Biochemist: The starting design is an antibody Fv against a SUF system NifU family Fe-S cluster assembly protein from Gemmatimonadota.

Target: MAGMDEMYQTLIIEHDRSPRNFKRLDAPTHHAEGRNPLCGDEVSLDLVVDAEGRITDVGFQGQGCAVSRASSSMMTTAIKGKTIPEAMALFDGFHAMLTGQPGDLDGLGKLVAFKGLSVYPMRVKCATMVWHVLKEALNPGT

Starting Fv: VH: EVQLVESGGGLVQPGGSLRLSCAASGFTFSDYSMTWVRQAPGKGLEWVSVINRRGTAYYADSVKGRFTISRHNSKNTLFLQMNSLRAEDTAVYYCARIGETDGMDVWGQGTTVTVSS VL: DIQMTQSPSSLSASVGDRVTITCRASQSVDIYLNWYQQKPGKAPKLLIFAASTLHTGAPSRFSGSGSGTDFTLTISSLQPEDFATYYCQQSYYGDEITFGQGTKLEIK

Modelled complex:
Amino acid sequence: MAGMDEMYQTLIIEHDRSPRNFKRLDAPTHHAEGRNPLCGDEVSLDLVVDAEGRITDVGFQGQGCAVSRASSSMMTTAIKGKTIPEAMALFDGFHAMLTGQPGDLDGLGKLVAFKGLSVYPMRVKCATMVWHVLKEALNPGT
Amino acid sequence: EVQLVESGGGLVQPGGSLRLSCAASGFTFSDYSMTWVRQAPGKGLEWVSVINRRGTAYYADSVKGRFTISRHNSKNTLFLQMNSLRAEDTAVYYCARIGETDGMDVWGQGTTVTVSS
Amino acid sequence: DIQMTQSPSSLSASVGDRVTITCRASQSVDIYLNWYQQKPGKAPKLLIFAASTLHTGAPSRFSGSGSGTDFTLTISSLQPEDFATYYCQQSYYGDEITFGQGTKLEIK
Repeated sequence: MAGMDEMYQTLIIEHDRSPRNFKRLDAPTHHAEGRNPLCGDEVSLDLVVDAEGRITDVGFQGQGCAVSRASSSMMTTAIKGKTIPEAMALFDGFHAMLTGQPGDLDGLGKLVAFKGLSVYPMRVKCATMVWHVLKEALNPGT
Repeated sequence: EVQLVESGGGLVQPGGSLRLSCAASGFTFSDYSMTWVRQAPGKGLEWVSVINRRGTAYYADSVKGRFTISRHNSKNTLFLQMNSLRAEDTAVYYCARIGETDGMDVWGQGTTVTVSS
Repeated sequence: DIQMTQSPSSLSASVGDRVTITCRASQSVDIYLNWYQQKPGKAPKLLIFAASTLHTGAPSRFSGSGSGTDFTLTISSLQPEDFATYYCQQSYYGDEITFGQGTKLEIK
């Protein structure tokens, strides 16, 4: 029977190999791009945010390592249907987990699969890139 | 054992061209991003350019359109082609490796470029 | 562009002193901040990466702290070999890498 750590690694592998929401959107309301020049990872993010401030559709494209692609896939599934404040709270929790800060892991759901990366600085950077792109896409005045 | 050795520096007139080389040894060159950093006499460090493992290059605004970074992985060599040189390009040029730390963990000794009439 | 501003530009201190050098980014670089030590006539050496992680071989008297825009390098008890110039460097997402202007640490 698979253990919890094996389940988390399997989840990351599956999202890397079969990423969710790996697409462009036809009529996005928000868009941003990010790149990590040191390793060559790139991501672009399309969102549709409705008049009530809810993220109703999400798509991403890019090239990158397995960690970057899995994080992008899992982020897009986690934020679909959320309001902007809810999505930013999810990022704050994810970031705290990866940087070793105190926080409540219960709200992260499947994103806790990334907890073991906190000891690998380059992999933390890979995992958080798409979340910083999300923040940029949603931040007024950018 | 891990080494980077720059060469190709020299004296050149404004508007001239120069090609720097960086020979790598003691590690698998193709697995690492490589960068150039320069230091003008008595001044601080200034990042110039990086080329990642996929061959994609990025440049500081001060050198965009004039400098080209490239790599020849089978020869373990990094290059910097410098065109349209200006007096402010006068510096020691270091090559460096970008490590798993995300930092520049191996540096060469530098090669000096002097741009003067 | 993300600009990195170090303070002070130079300082004098005695062996045994506690020394603090700061680095401020013009916008958040999260934890993606490195520190380098450079002695005259030599190439820089990586000292600290990811804001607070000591690089292999760096003395334990060096520590780094901070995130976002404000970062600090601390030397807990200054040694004679620590007189050098120190640089911060951001490696955040985007198209550029930038260094601070440097802090020269001199013997008093």

Numbering is sequential along each chain. HC and LC mark heavy- and light-chain residues, and unmarked ones are the target's. How does the Fv sit?

Structural biologist: The structures, like every gain, loss and neutral effect, are computational estimates rather than measurements. The heavy chain covers the loop around P37, L38 and C39. The light chain meets P121 and the helices bearing H95, T99 and K125, while LC D95 pairs with R35 on a strand.

Biochemist: What does LC Y32D do, in CDR-L1?

Structural biologist: It ranks lower. The tyrosine lies against K125 and hydrogen-bonds to T128. Aspartate still touches K125 but loses that bond, so a negative charge near the lysine seems a poor trade for the ring.

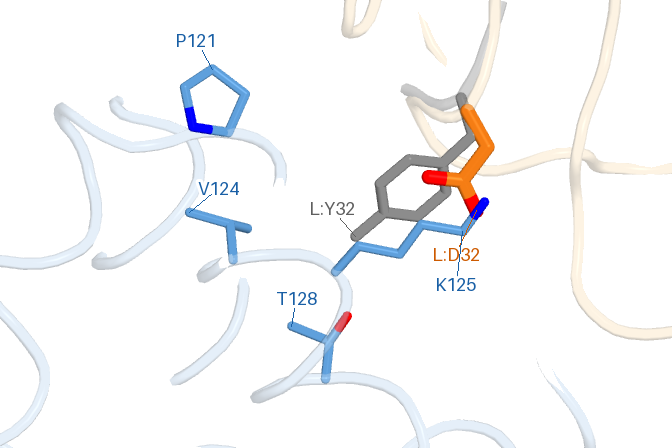
LC Y32D, with the old side chain gray, the new one orange, and target P121, V124, K125 and T128 blue. Each close-up shows one of several predicted models, with close polar atoms joined by dashes; the description keeps to bonds found in a majority of the models.

Biochemist: And HC N52S + LC Y32D + LC Y92E?

Structural biologist: That mutant is a large predicted loss. Originally HC N52 in CDR-H2 touches G40, LC Y32 bonds to T128, and LC Y92 in CDR-L3 bonds to H132. The mutant cannot be placed reliably, so its contacts offer no explanation.

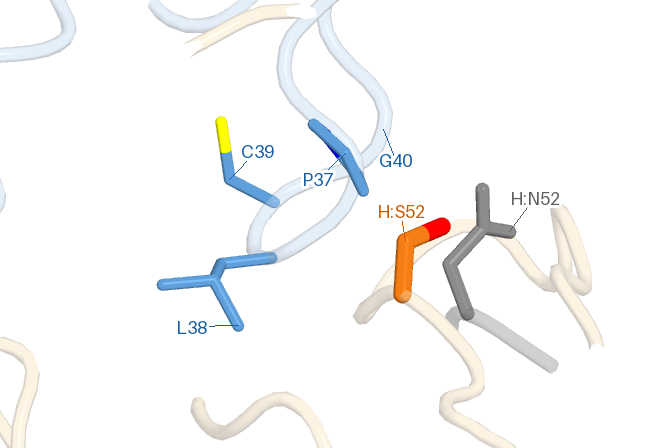
HC N52S beside target P37, L38, C39 and G40.

Biochemist: What about HC Y58N + HC E100V + LC I31T?

Structural biologist: It underperforms badly in silico. Beforehand, HC Y58 rests on R35 and P37, HC E100 grazes M122, and LC I31 meets T99. No dependable arrangement emerges afterward, and the swaps' effects cannot be separated.

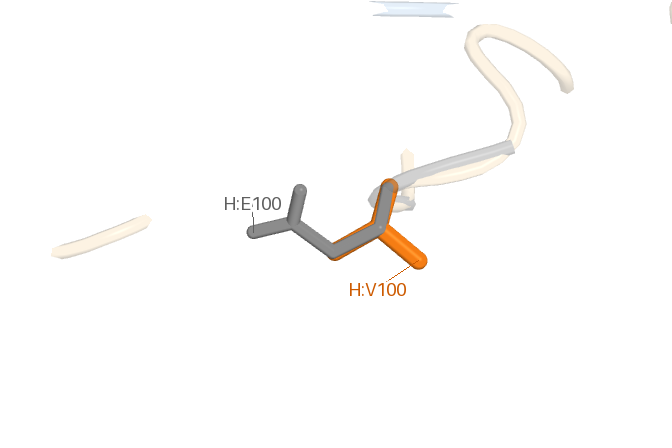
HC E100V, with the mutant overlaid on the earlier pose.

Biochemist: How does LC Y32V fare?

Structural biologist: It ranks far lower. Valine keeps contact with K125 but cannot bond to T128, and LC Y93 loses its bond to the K125 backbone. Hydrophobicity alone apparently cannot replace tyrosine's reach.

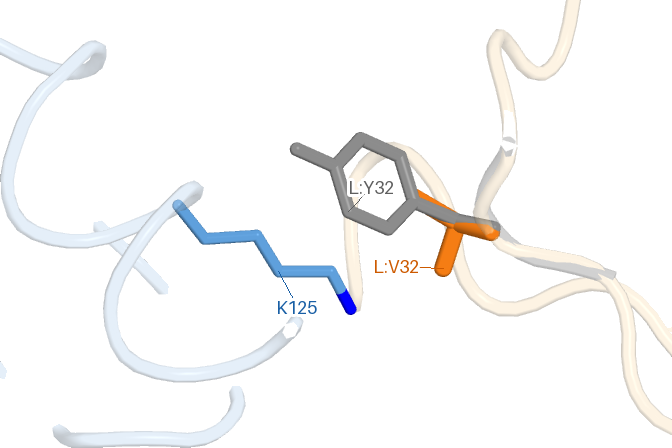
LC Y32V near target K125, with the old binder overlaid on the new pose.

Biochemist: And LC D30S, in the same loop?

Structural biologist: It is computed to be strongly unfavorable. Serine preserves the hydrogen bond to H95 but gives up aspartate's packing against H95 and H132. The larger, charged group may suit these histidines better.

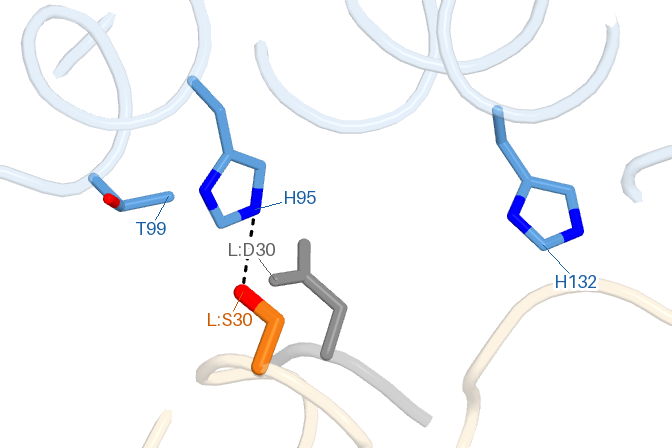
LC D30S with target H95, T99 and H132.

Biochemist: What of LC D95E, in CDR-L3?

Structural biologist: It is predicted to be neutral. Either acid forms the salt bridge with R35, suggesting that extra length is tolerated, although LC I31 slips off T99. The starting design remains the incumbent, our best so far.

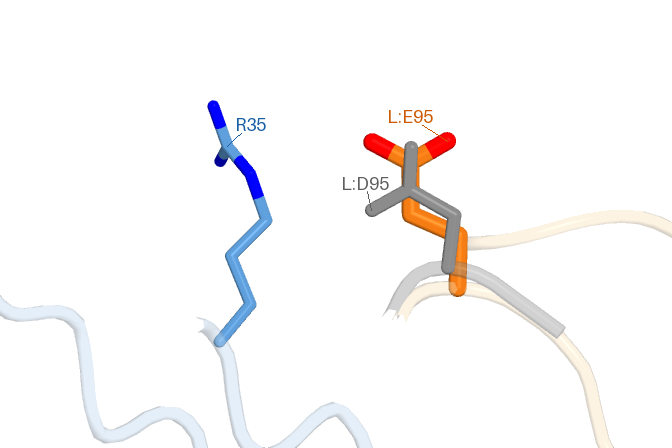
LC D95E beside target R35.

Biochemist: And LC S91N?

Structural biologist: The ranking hardly moves, so the swap is not kept. This CDR-L3 position bonds to K125 through its backbone, which asparagine can do equally well. An added contact with L38 brings no evident benefit.

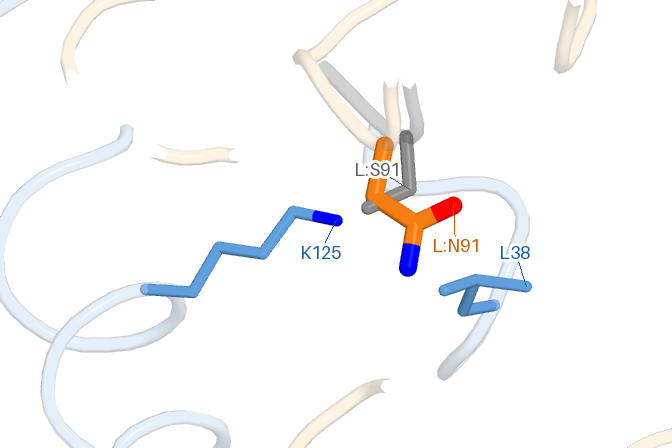
LC S91N with target L38 and K125.

Biochemist: What happens with HC R54Y + LC Y93Q + LC G94Y?

Structural biologist: This mutant underperforms in silico. HC 54 trades a salt bridge with D41 and a bond to the C39 backbone for packing on C39 and G40. LC Y93 nestles among R35, N36, K125, M129 and H132, whereas glutamine finds no lasting partner. LC 94 touches L38 but loses its backbone bond to R35. Any of these could contribute.

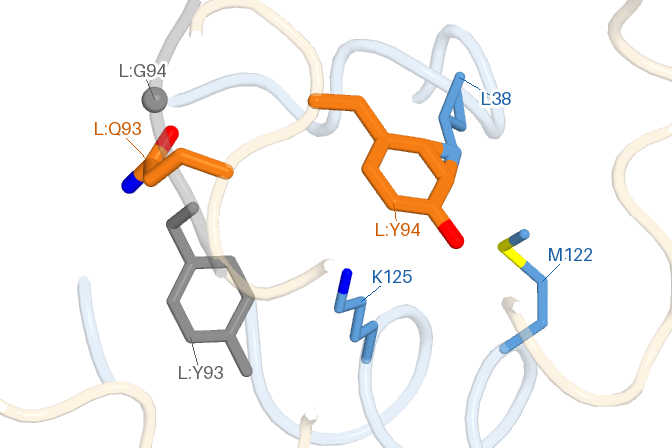
LC Y93Q + LC G94Y near target L38, M122 and K125, with the old binder overlaid on the new pose.

Biochemist: How about LC Y92H?

Structural biologist: It ranks about level with the incumbent, which stays. Histidine loses the hydrogen bond to H132 and only brushes K125, while HC R53 picks up C39. That bond looks dispensable.

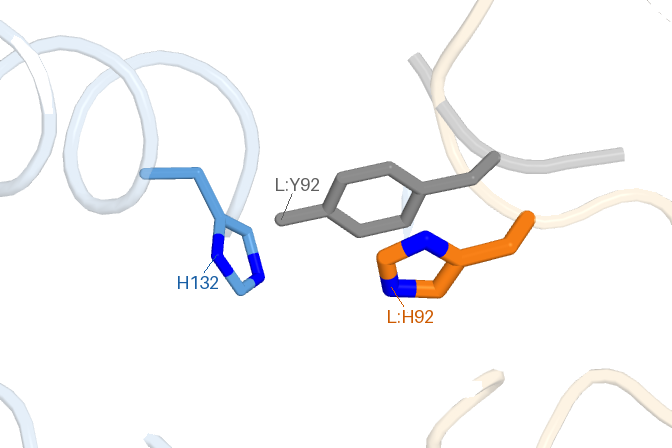
LC Y92H beside target H132.

Biochemist: And HC D102N, in CDR-H3?

Structural biologist: A predicted gain makes this the new incumbent. Aspartate touches M122 and forms a salt bridge with K125, while asparagine settles against P121 and M122. HC E100 gains a salt bridge with R123 and the LC Y92 backbone bonds to K125, though the bonds from LC Y32 to T128 and LC Y92 to H132 go. A neutral amide may sit more comfortably on nonpolar proline and methionine.

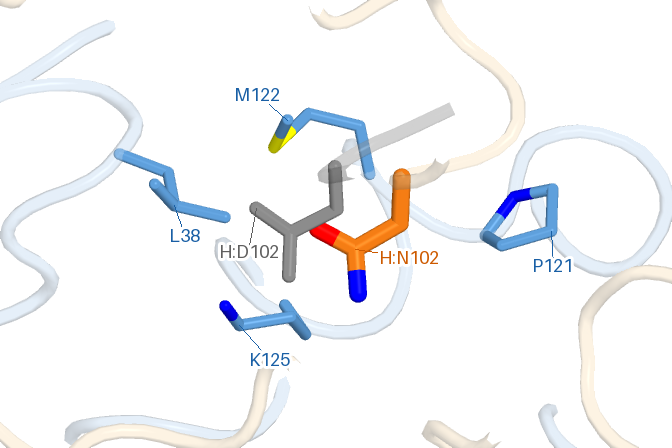
HC D102N with target L38, P121, M122 and K125.

Biochemist: From there, what does HC N52I + HC N102Y + LC Y32E do?

Structural biologist: It is predicted to be severely deleterious. In the incumbent, HC N52 and LC Y32 bond to the backbones of P37 and K125 respectively, and HC N102 lies on P121 and M122. The mutant's placement is too uncertain to say what replaces those contacts.

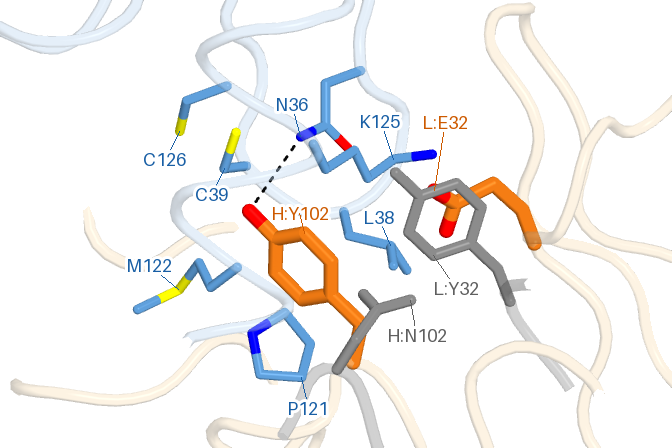
HC N102Y + LC Y32E with target residues including L38, P121, M122 and K125.

Biochemist: And LC Y32R?

Structural biologist: That ranks far lower, with no trustworthy pose. Tyrosine lies along K125, so arginine might bring like charges together, but that is only an inference.

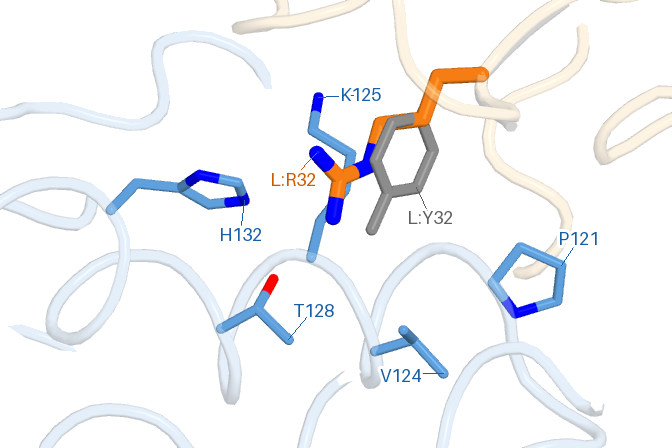
LC Y32R overlaid on the earlier pose, near target P121, V124, K125, T128 and H132.

Biochemist: What about HC R53Y + HC G99M + HC E100D?

Structural biologist: The predicted loss is large. HC 53 goes from grazing C39 to bonding with its backbone, but HC 99 loses its faint touch on M122. At HC 100, aspartate still meets M122 yet lacks glutamate's backbone bond to it and the salt bridge with R123. The shorter acid may fall short, though no mutant isolates it.

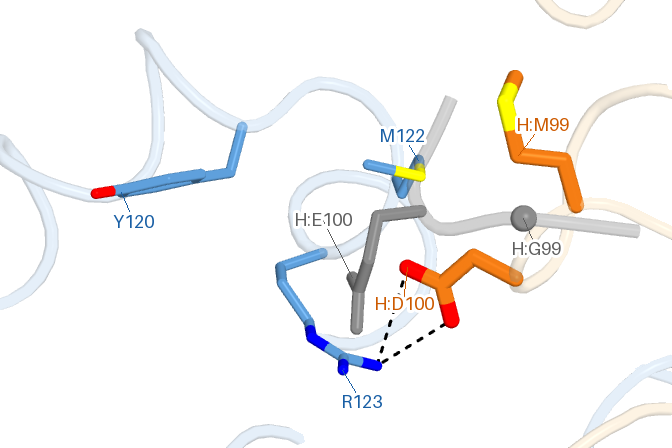
HC E100D + HC G99M with target Y120, M122 and R123.

Biochemist: And HC S33A + HC R54S + LC Y92E?

Structural biologist: It outperforms the incumbent in silico, and all three swaps carry forward. LC E92 keeps the backbone bond to K125 and adds a salt bridge with it. HC 33, in CDR-H1, gives up its bond to the L38 backbone, and HC 54 leaves G40, while HC N52 gains packing on L38. The new charge pair plausibly helps, but the swaps arrive together.

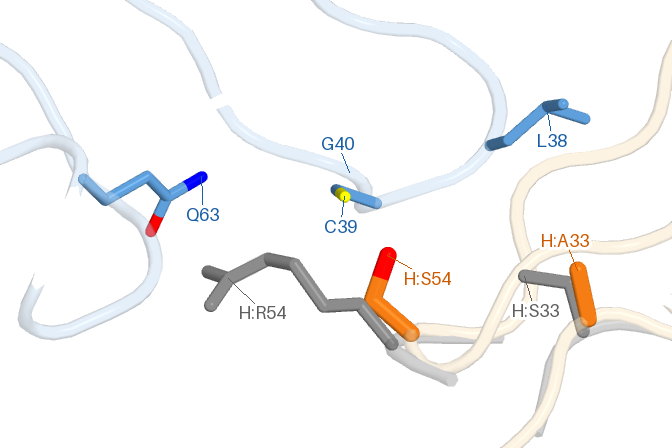
HC R54S + HC S33A with target L38, C39, G40 and Q63.

Biochemist: How does LC Y32N do on that background?

Structural biologist: It is computed to be unfavorable. Tyrosine here spans P121 and K125, whereas asparagine scarcely reaches the lysine, and LC A50 also loses P121. Again the ring's broad surface seems important.

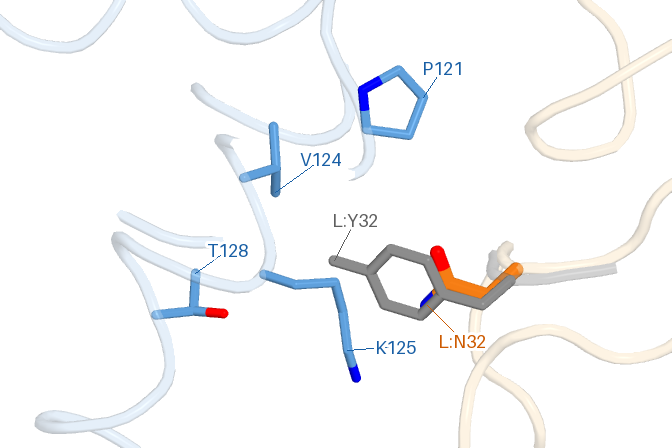
LC Y32N with target P121, V124, K125 and T128.

Biochemist: And its neighbor, LC I31S?

Structural biologist: That mutant ranks much lower. Isoleucine rests against T99, while serine makes no stable contact, probably because it lacks the nonpolar bulk to reach that helix.

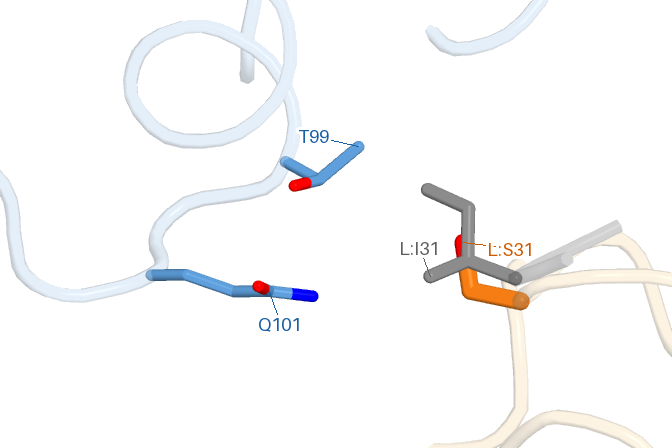
LC I31S near target T99 and Q101.

Biochemist: What does LC E92M do?

Structural biologist: It is predicted to be deleterious. Methionine retains the backbone bond to K125 but cannot form the salt bridge, which supports a contribution from glutamate's charge.

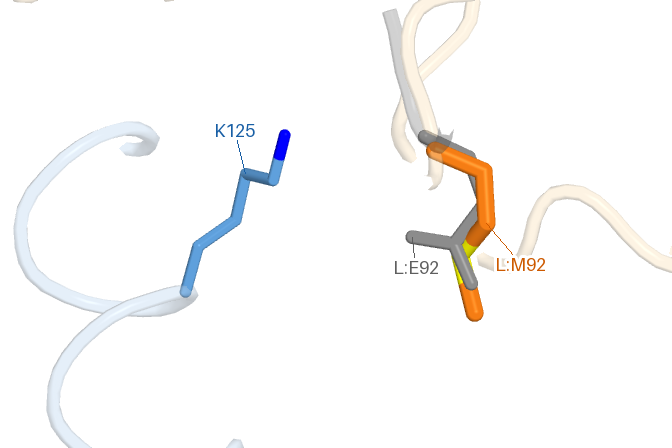
LC E92M beside target K125.

Biochemist: Which design comes out best overall?

Structural biologist: The one carrying HC S33A + HC R54S + HC D102N + LC Y92E. It ranks far higher than the start, and its interface is confidently predicted.

Final Fv: VH: EVQLVESGGGLVQPGGSLRLSCAASGFTFSDYAMTWVRQAPGKGLEWVSVINRSGTAYYADSVKGRFTISRHNSKNTLFLQMNSLRAEDTAVYYCARIGETNGMDVWGQGTTVTVSS VL: DIQMTQSPSSLSASVGDRVTITCRASQSVDIYLNWYQQKPGKAPKLLIFAASTLHTGAPSRFSGSGSGTDFTLTISSLQPEDFATYYCQQSEYGDEITFGQGTKLEIK

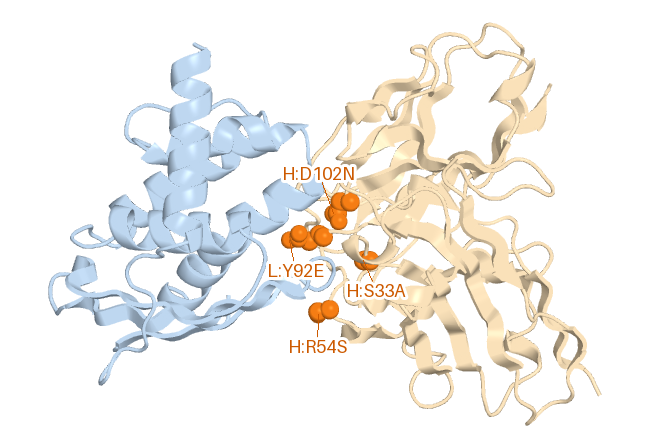
The final complex, with the target pale blue, the binder pale orange, and side chains that differ from the start as orange spheres.

Biochemist: So what does this target want from a binder?

Structural biologist: The predictions favor acids facing its basic residues: LC E92 at K125, HC E100 at R123, and either aspartate or glutamate at LC 95 for R35. Against P121 and M122 they prefer neutral asparagine to aspartate at HC 102, even at the price of a salt bridge. In CDR-L1 they favor LC D30 at H95, hydrophobic LC I31 on T99, and the LC Y32 ring across P121 and K125. HC V50, HC N52, HC R53, HC Y58 and HC I98 cover the loop from P37 to C39, though no single swap tests them.

They tolerate asparagine at LC 91, but advise against shrinking LC 30 or LC 31 to serine, trading LC E92 for methionine, or replacing LC Y32, where acidic, basic, amide and small hydrophobic side chains all rank lower.